Designing a minibinder against an OmpW family protein

The target is an OmpW family protein from Burkholderiales.

Target sequence: MKLKHLCLAVVTLFATAGAYAQSAGDTVVNTGWFHIAPQDSSQPLSVSGAQIPNTGASVDDADTFGLTVTHFFTDNIAAEAVMGIPPKFHLSGQGILASPAINPLGDARQWSPALLLKYYFGNAHSKLRPYLGLGVSYIWYSDIHLNPAFQQQVSGLISRGTTTALPTSAKLSSSWSPVFNAGLTYNFDKHWSAGFSISYLPFSTKATLTTSTPAGPVTSTTKLKLDPFVTFLSIGYRF

Starting binder: QEASGMSKEEAEAILIILKIMLAFMQKMYKEEKEEDDDDDDDDDKEEQEAAMELEMALMEIMIKEVEEKLEEMQ

Predicted starting complex, target first:
């Protein structure tokens, strides 16, 4: 079969398809609402390498806005970049850290851009197109704040009651994650669409508190397993 | 395909959703501008604000496009 005959057949198919939907060569920009629901757990807090029983933390849900850029290589296969305003997460104490007086223990902003490869079911004419996606994300943190009441309590504990004013800093480790994605696109016309998707990202971070004392720094650590489900509700425009 | 297109009701729903999202985004942007942030992560603030400004600009453009489409339907 000659390439010209294959190209003519493909063009003829598109000519009968109409003006709908997501075809090879299309680029779609979606804007919308992300809801991030961590399925989190933590290890007990370790202070200078010793675990403290009945301690831990959990991560609250967060909301943000963002966008995706999706490019179709075929009628069914697309690549997607996911970008968002970094949501602010609140950290809540567990066990002996659960006192309302010190919670939330702190907050941070999480950056998690992602790249996905997506398979869209159905054909380019379909109004409703389910899809599955797989990708990678790189996660890092900024704007990390500790609750002053929590910092004062930590200072008092470490100083054995001699001060509540020991400087304490916090860090959260960066990580990579796979992205498992599934969703639906509804095409209103040749340009406008609505979308709904769910993603799962299995990743962890290490939280490290460093308290400056006259005798040197004291570190407190815990590993946080986040494993969020992320929903995205969006309006899209196809170029 | 002349018979297939976005209905007036669908366009109105999209417009409402976009305006709601823009309103929440504008509130979030104002709150971010008013926060006193002296943390060591200050160099990320410009990137954060640029992302917010881009998202709001996209929403404003999309709102304008839907408003023009609704005007054509009247």
């Amino acid at each position: 079969m000659k390439l010209k005959h294959l190209c003519l057949a493909v063009v003829t198919l598109f000519a009968t398809a109409g003006a709908y939907a997501q075809s090879a060569g299309d680029t779609v920009v979606n804007t919308g609402w992300f809801h991030i629901a961590p399925q989190d757990s933590s290890q007990p807090l370790s202070v200078s390498g010793a675990q403290i029983p009945n301690t831990g933390a959990s991560v609250d849900d967060a909301d943000t806005f963002g966008l995706t850029v999706t490019h179709f290589f075929t009628d069914n296969i697309a690549a997607e970049a996911v970008m968002g305003i970094p949501p602010k997460f609140h950290l809540s104490g567990q066990g002996i850290l659960a006192s309302p007086a010190i919670n939330p223990l702190g907050d941070a902003r999480q950056w998690s851009p992602a790249l996905l490869l997506k398979y869209y079911f159905g054909n380019a004419h379909s109004k409703l197109r389910p899809y599955l996606g797989l990708g990678v994300s790189y996660i890092w943190y900024s704007d990390i704040h500790l609750n002053p009441a929590f910092q004062q309590q930590v200072s008092g504990l470490i100083s054995r009651g001699t001060t509540t004013a020991l400087p304490t800093s916090a860090k959260l480790s960066s990580s990579w994650s796979p992205v498992f994605n599934a969703g639906l696109t509804y095409n209103f016309d040749k340009h406008w669409s609505a979308g709904f998707s769910i993603s799962y990202l299995p990743f962890s971070t290490k939280a490290t508190l460093t308290t400056s004392t006259p005798a040197g720094p004291v570190t407190s650590t815990t590993k946080l397993k986040l494993d969020p489900f992320v929903t995205f509700l969006s309006i899209g425009y196809r170029f | 395909q002349e018979a297939s297109g976005m209905s007036k009701e669908e366009a109105e729903a999209i417009l409402i959703i976009l305006k709601i999202m823009l309103a929440f985004m504008q509130k979030m942007y104002k709150e971010e501008k008013e926060e006193d942030d002296d943390d060591d992560d200050d160099d990320d603030k410009e990137e954060q604000e640029a992302a917010m400004e881009l998202e709001m600009a996209l929403m404003e453009i999309m709102i304008k496009e839907v408003e023009e489409k609704l005007e054509e339907m009247q």

All structures here are computed models, and the binding outcomes are predictions drawn from them, not measurements.

Round 1. Binder Met6, in a loop, rests against target Phe188, Asp189 and Trp192, while binder Met62, in helix 2, meets target Thr31, Trp192 and Ile235. Should methionine 6 to isoleucine and methionine 62 to phenylalanine go forward? Result: No; they are predicted to undermine binding, so the starting sequence remains the working design. The variant has no reliable placement, and neither swap can be blamed alone.

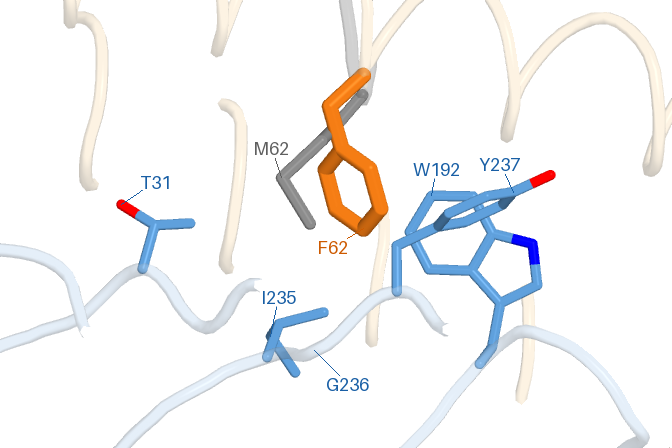
Methionine 62 to phenylalanine is overlaid on the earlier pose, with the old side chain gray, the new one orange, and target residues including Thr31, Trp192 and Ile235 blue. In every panel, a dashed line is a polar contact in that particular model; the description keeps to bonds found in a majority of the models.

Round 2. Binder Glu65, in helix 2, lies against target Trp192. If we change glutamate 65 to arginine, does binding suffer? Result: No, predicted binding improves greatly, and this becomes the working design. Arginine keeps that contact and adds packing and a hydrogen bond with target Tyr237, while binder Leu54 and Glu55 gain contact with target Leu67. Its length probably lets it span both aromatic rings.

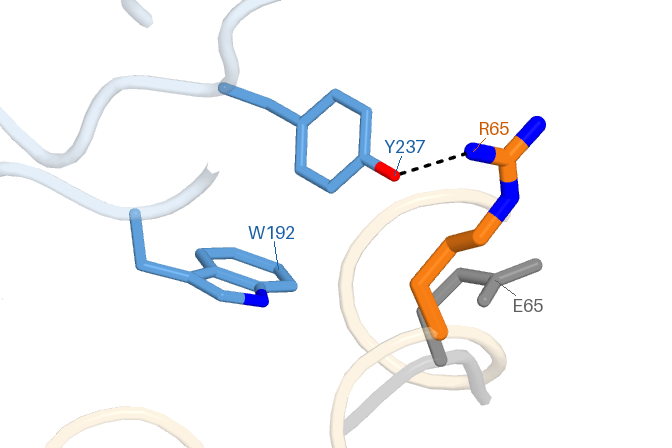
Glutamate 65 to arginine is shown with target Trp192 and Tyr237.

Round 3. Binder Glu55, in helix 2, hydrogen-bonds to target Thr31 and the Leu67 backbone, and touches target Phe65, Gly66, Leu67 and Ile85. Does glutamate 55 to phenylalanine make a tighter or a looser binder? Result: Much looser, by prediction. No dependable pose emerges, plausibly because a phenyl ring can make neither hydrogen bond.

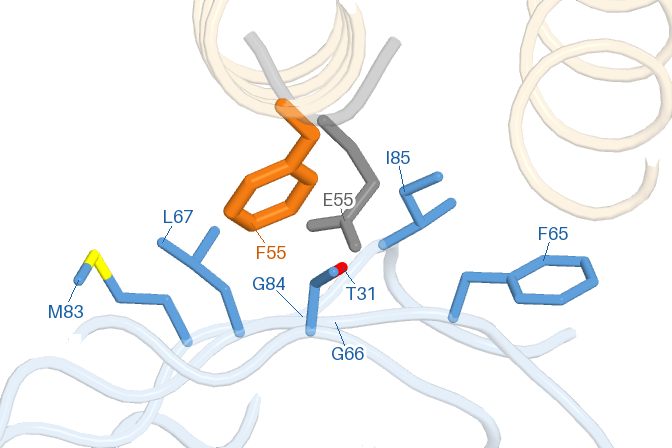
Glutamate 55 to phenylalanine appears among target Thr31, Phe65, Leu67 and Ile85.

Round 4. Binder Lys69, late in helix 2, forms a salt bridge with target Asp189. Does lysine 69 to glutamate give better affinity than the working design has? Result: No, poorer predicted affinity. Glutamate hydrogen-bonds to target Trp192 but puts a negative charge beside Asp189, and binder Asp44 loses target Ser142. Trading attraction for repulsion likely outweighs the new bond.

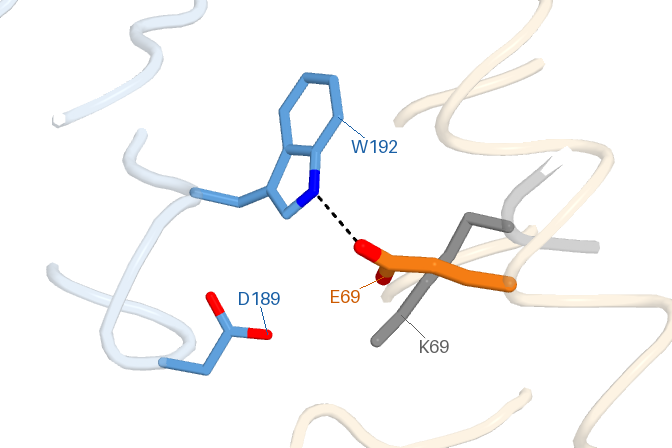
Lysine 69 to glutamate is shown with target Asp189 and Trp192.

Round 5. In binder helix 2, Ala51 grazes target Ile85, and Met62 contacts target Thr31, Trp192, Ile235 and Gly236. What verdict describes the effect of alanine 51 to tyrosine with methionine 62 to isoleucine? Result: Decline, predicted to be large. The binder's position becomes uncertain. Tyrosine may be too bulky, or branched isoleucine may fit worse than flexible methionine.

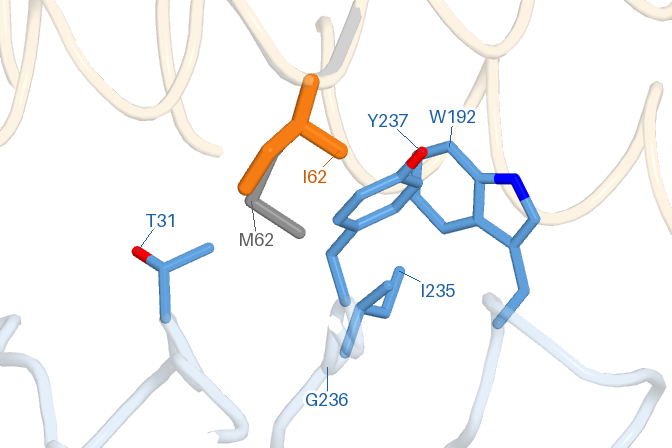
Methionine 62 to isoleucine is overlaid on the earlier pose near target Thr31, Trp192 and Ile235.

Round 6. Binder Ala3, in a loop, has no lasting target contact; binder Glu32, in helix 1, forms a salt bridge with target Arg109. Should we adopt alanine 3 to tryptophan and glutamate 32 to glutamine? Result: No; modelled binding weakens. Tryptophan reaches target His125, Asn187, Asp189 and Lys190, but glutamine holds Arg109 by a hydrogen bond alone. Elsewhere, hydrogen bonds form to target Ser142 and Asp143, while binder Glu55 loses its packing against target Leu67. The lost charge pair may cost more than the additions repay.

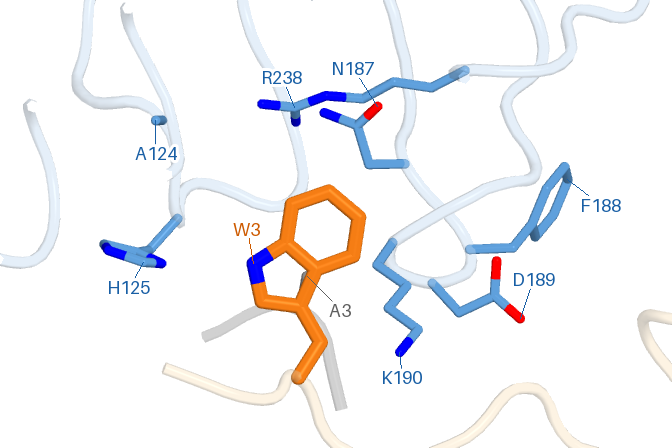
Alanine 3 to tryptophan is shown near target His125, Asn187, Asp189 and Lys190, with the old binder overlaid on the new pose.

Round 7. Binder Glu55 hydrogen-bonds to target Thr31 and Leu67 amid largely nonpolar neighbours. Would binding suffer on changing glutamate 55 to isoleucine? Result: Yes, predicted binding suffers badly. The model cannot place this variant with confidence. A smaller hydrophobic residue fares as poorly as phenylalanine, suggesting that the missing polar group matters more than bulk.

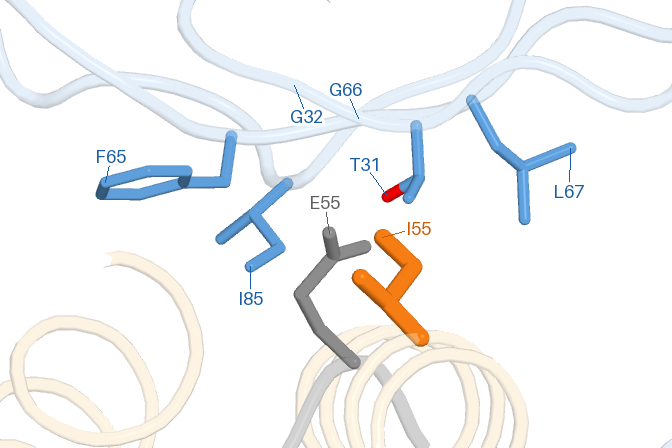
Glutamate 55 to isoleucine appears among target Thr31, Phe65, Leu67 and Ile85.

Round 8. Binder Glu2, in the opening loop, touches target His125, and binder Ile17, in helix 1, leans on target Ile235. With glutamate 2 to tryptophan and isoleucine 17 to arginine, is binding tighter or looser? Result: Far looser, as computed. No trustworthy pose is found. Pressing a charge against nonpolar Ile235 is a plausible cause, though the swaps are not separated.

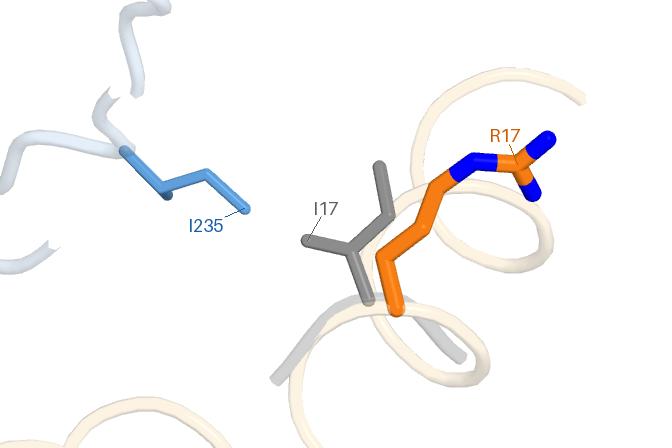
Isoleucine 17 to arginine is overlaid on the earlier pose beside target Ile235.

Round 9. Binder Met25, in helix 1, lies across target Phe65 and Ile85. Does methionine 25 to glutamine give better affinity? Result: No, much poorer predicted affinity. Glutamine keeps Phe65 but loses Ile85; binder Met59 gains contact with target Thr31, and binder Glu55 stops packing against target Leu67. The two side chains are similar in length, so this greasy patch probably disfavors the polar amide.

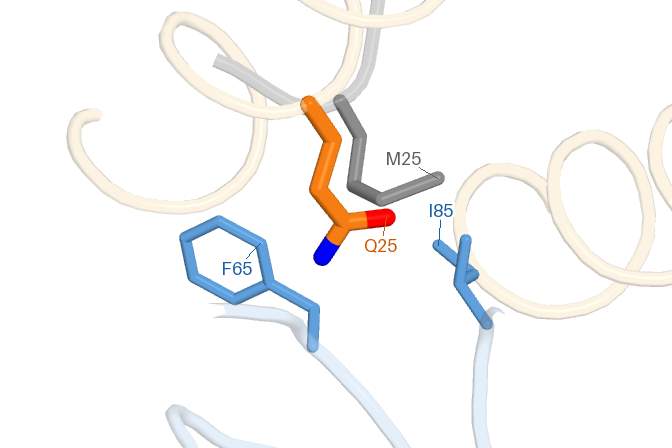
Methionine 25 to glutamine is shown with target Phe65 and Ile85.

Round 10. Binder Glu32 pairs with the positive charge of target Arg109. What follows from glutamate 32 to serine? Result: Decline, and a steep one in the prediction. The pose is unresolved, but short, neutral serine cannot make the salt bridge. Together with round 6, this suggests that both charge and reach count here.

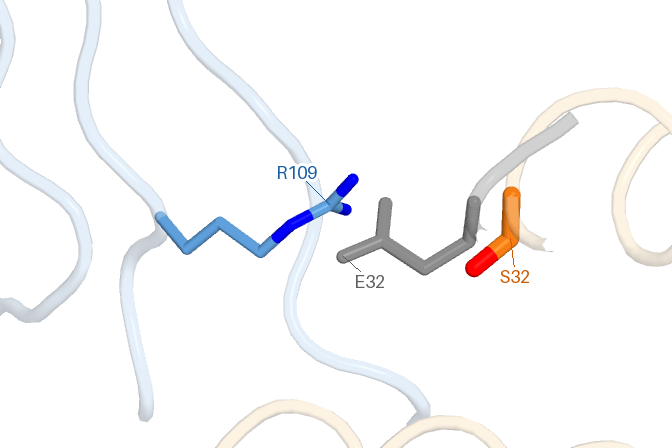
Glutamate 32 to serine is shown beside target Arg109.

Round 11. Binder Glu2 touches target His125, while binder Arg65 lies against target Trp192 and Tyr237, hydrogen-bonding to the latter. Should glutamate 2 to isoleucine and arginine 65 to lysine go forward? Result: Optional; predicted binding is about the same, and the working design stays unchanged. Isoleucine makes no steady contact, and lysine keeps both rings without the hydrogen bond. A long, positive side chain may therefore matter more than that bond.

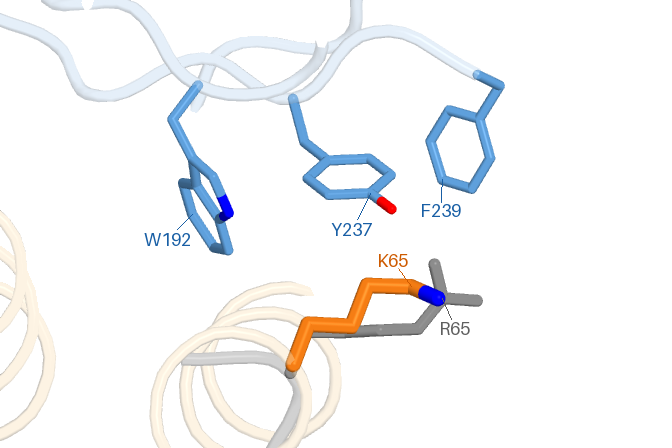
Arginine 65 to lysine is shown with target Trp192, Tyr237 and Phe239.

Round 12. Binder Gln1, at the chain's tip, brushes target Tyr20; binder Met21, in helix 1, covers target Thr31, Gly32 and Phe65. Would glutamine 1 to isoleucine with methionine 21 to leucine hurt binding? Result: Yes, severely, according to the prediction. No clear pose remains. Losing methionine's unbranched reach is the likelier cause, given its fuller contact, but it is not tested alone.

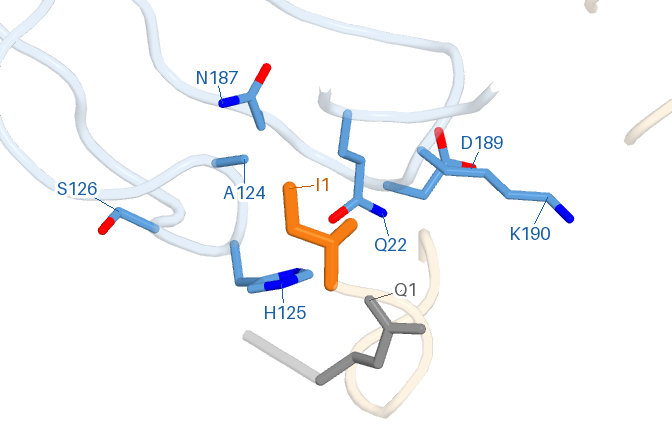
Glutamine 1 to isoleucine appears with target Gln22, His125, Asn187 and Asp189.

Round 13. Binder Met6 rests on target Phe188, Asp189 and Trp192, while binder Met59, in helix 2, only skims target Thr31 and Phe65. Do methionine 6 to isoleucine and methionine 59 to asparagine make a tighter or a looser binder? Result: Much tighter, by prediction, and both join the working design. Isoleucine keeps the same partners, and asparagine sits against Thr31 and hydrogen-bonds to it, although binder Met25 loses target Ile85 and binder Gln48 loses target Pro86. Pairing an amide with threonine's hydroxyl could explain the gain, but neither swap is isolated.

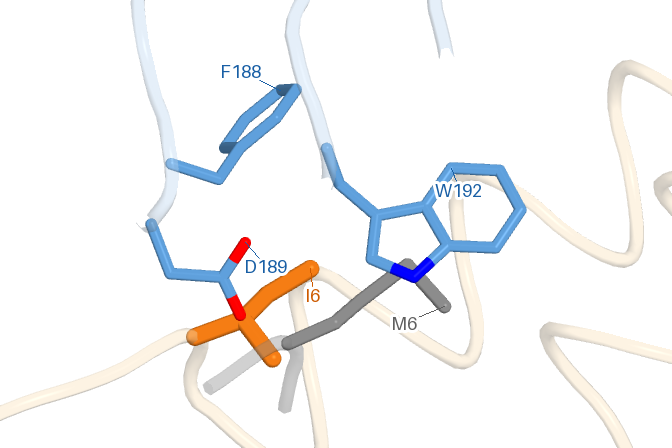
Methionine 6 to isoleucine is shown with target Phe188, Asp189 and Trp192.

Round 14. In binder helix 2, Gln48 hydrogen-bonds to target Arg109, and Glu55 to target Thr31 and Leu67. Do glutamine 48 to isoleucine and glutamate 55 to phenylalanine improve on the new working design's affinity? Result: No, computed affinity is far poorer. Isoleucine touches target Arg109 and Trp111, and phenylalanine extends to target Met83 and Gly84, but the old residues' hydrogen bonds vanish. Binder Leu58 and Asn59 also lose their packing against target Thr31. Broader nonpolar contact apparently cannot replace these polar links.

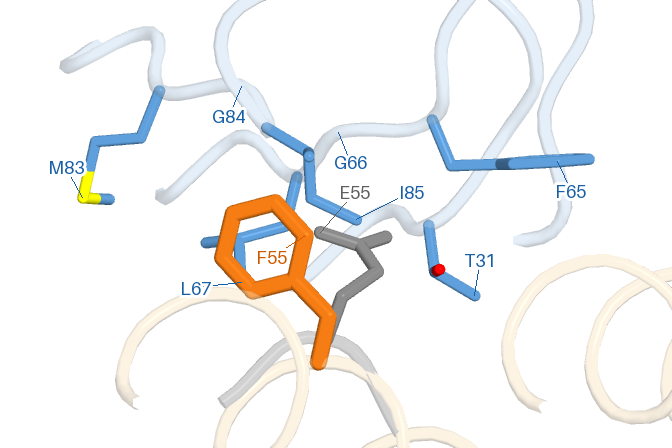
Glutamate 55 to phenylalanine appears with target Thr31, Leu67, Met83 and Gly84.

Round 15. Binder Glu55 now shares target Thr31 with binder Asn59. What word sums up glutamate 55 to phenylalanine alone in this setting? Result: Decline, again predicted to be large. The binder finds no convincing position, suggesting that Asn59 cannot stand in for glutamate's hydrogen bonds.

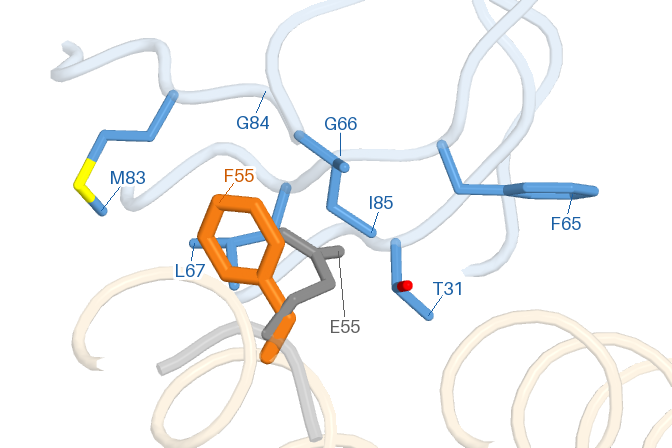
Glutamate 55 to phenylalanine is shown among target Thr31, Phe65, Leu67 and Ile85.

Round 16. Binder Glu10, in helix 1, lies against target Phe188. Should we take up glutamate 10 to aspartate? Result: No; it is predicted to weaken binding sharply. Aspartate still touches Phe188, but the pose shifts. Since the charge is unchanged, shorter reach or aspartate's weaker preference for helices may be responsible.

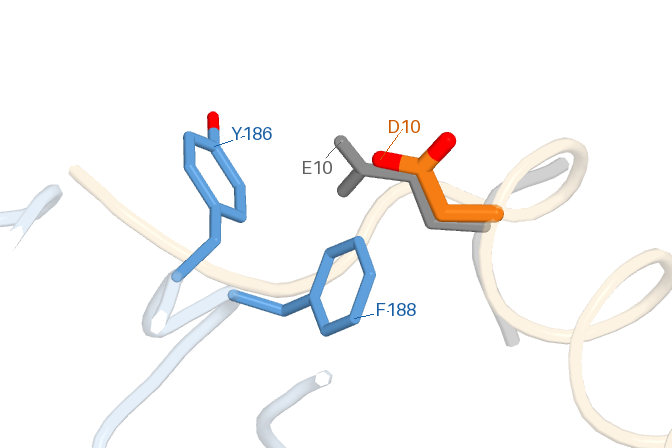
Glutamate 10 to aspartate is shown with target Tyr186 and Phe188.

Round 17. In binder helix 2, Ala51 lightly contacts target Gly84, Ile85 and Pro86, and Leu54 presses on target Leu67. Would binding suffer with alanine 51 to lysine and leucine 54 to valine? Result: Yes, modelled binding suffers greatly. Lysine meets target Trp111, and valine meets target Cys7 instead of Leu67. Contacts appear elsewhere with target Trp192 and Pro86, but binder Asn59 loses its packing against target Thr31. Lengthening one side chain while shortening the other may unseat the helix.

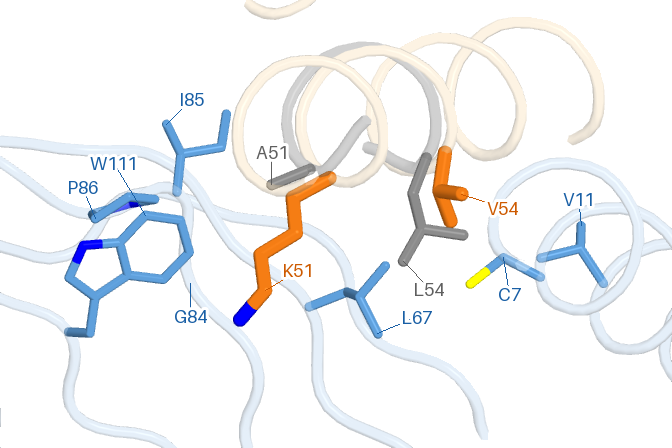
Alanine 51 to lysine and leucine 54 to valine appear with target Cys7, Leu67, Ile85 and Trp111.

Round 18. Binder Glu53, in helix 2, has no stable target contact, while its neighbour Leu54 touches target Leu67. Do glutamate 53 to aspartate and leucine 54 to glutamate tighten or loosen binding? Result: They loosen it, in the prediction. Aspartate remains unengaged, and the new glutamate scarcely reaches Leu67, probably because a charged group is a poor partner for leucine.

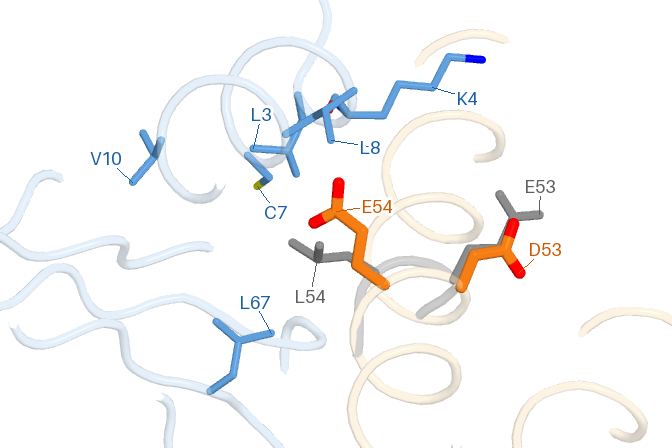
Leucine 54 to glutamate and glutamate 53 to aspartate appear with target Lys4, Cys7 and Leu67.

The best design overall comes from round 13 and is predicted to bind far better than the start, with a confidently modelled interface. It carries methionine 6 to isoleucine, methionine 59 to asparagine and glutamate 65 to arginine.

Final binder: QEASGISKEEAEAILIILKIMLAFMQKMYKEEKEEDDDDDDDDDKEEQEAAMELEMALNEIMIKRVEEKLEEMQ

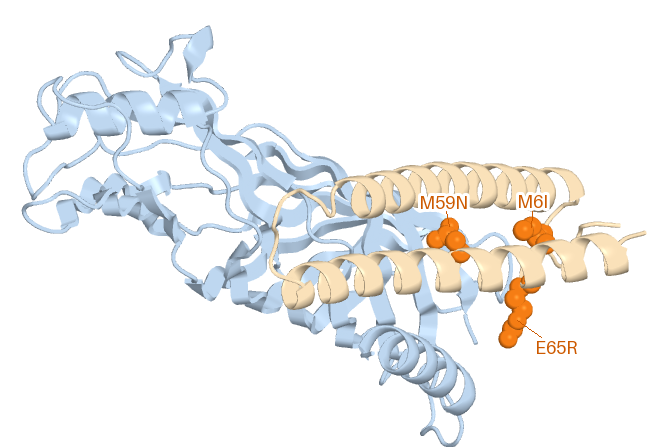
The final complex shows the target in pale blue and the binder in pale orange, with side chains changed from the start as orange spheres.

So what does this target want? The predictions favor two areas of hydrophobic contact. Binder Met21, Phe24, Met25, Met28, Met52 and Leu54 cover the patch formed by target Phe65, Leu67 and Ile85. Binder Ile6, Ile14, Leu18, Met62 and Val66 cover target Phe188, Trp192 and Ile235.

They also favor well-placed polar groups on the binder: Glu55 and probably Asn59 bonding to target Thr31, Glu32 pairing with target Arg109, and a long, positive residue at 65 against target Trp192 and Tyr237.

At the binder's positions, they disfavor a hydrophobic residue at 55, a polar amide at 25, shorter side chains at 10 and 32, and a negative charge at 69. Less certainly, because these swaps come in pairs, they argue against bulk at 51, charge at 17 or 54, and replacing the flexible methionines at 21 and 62.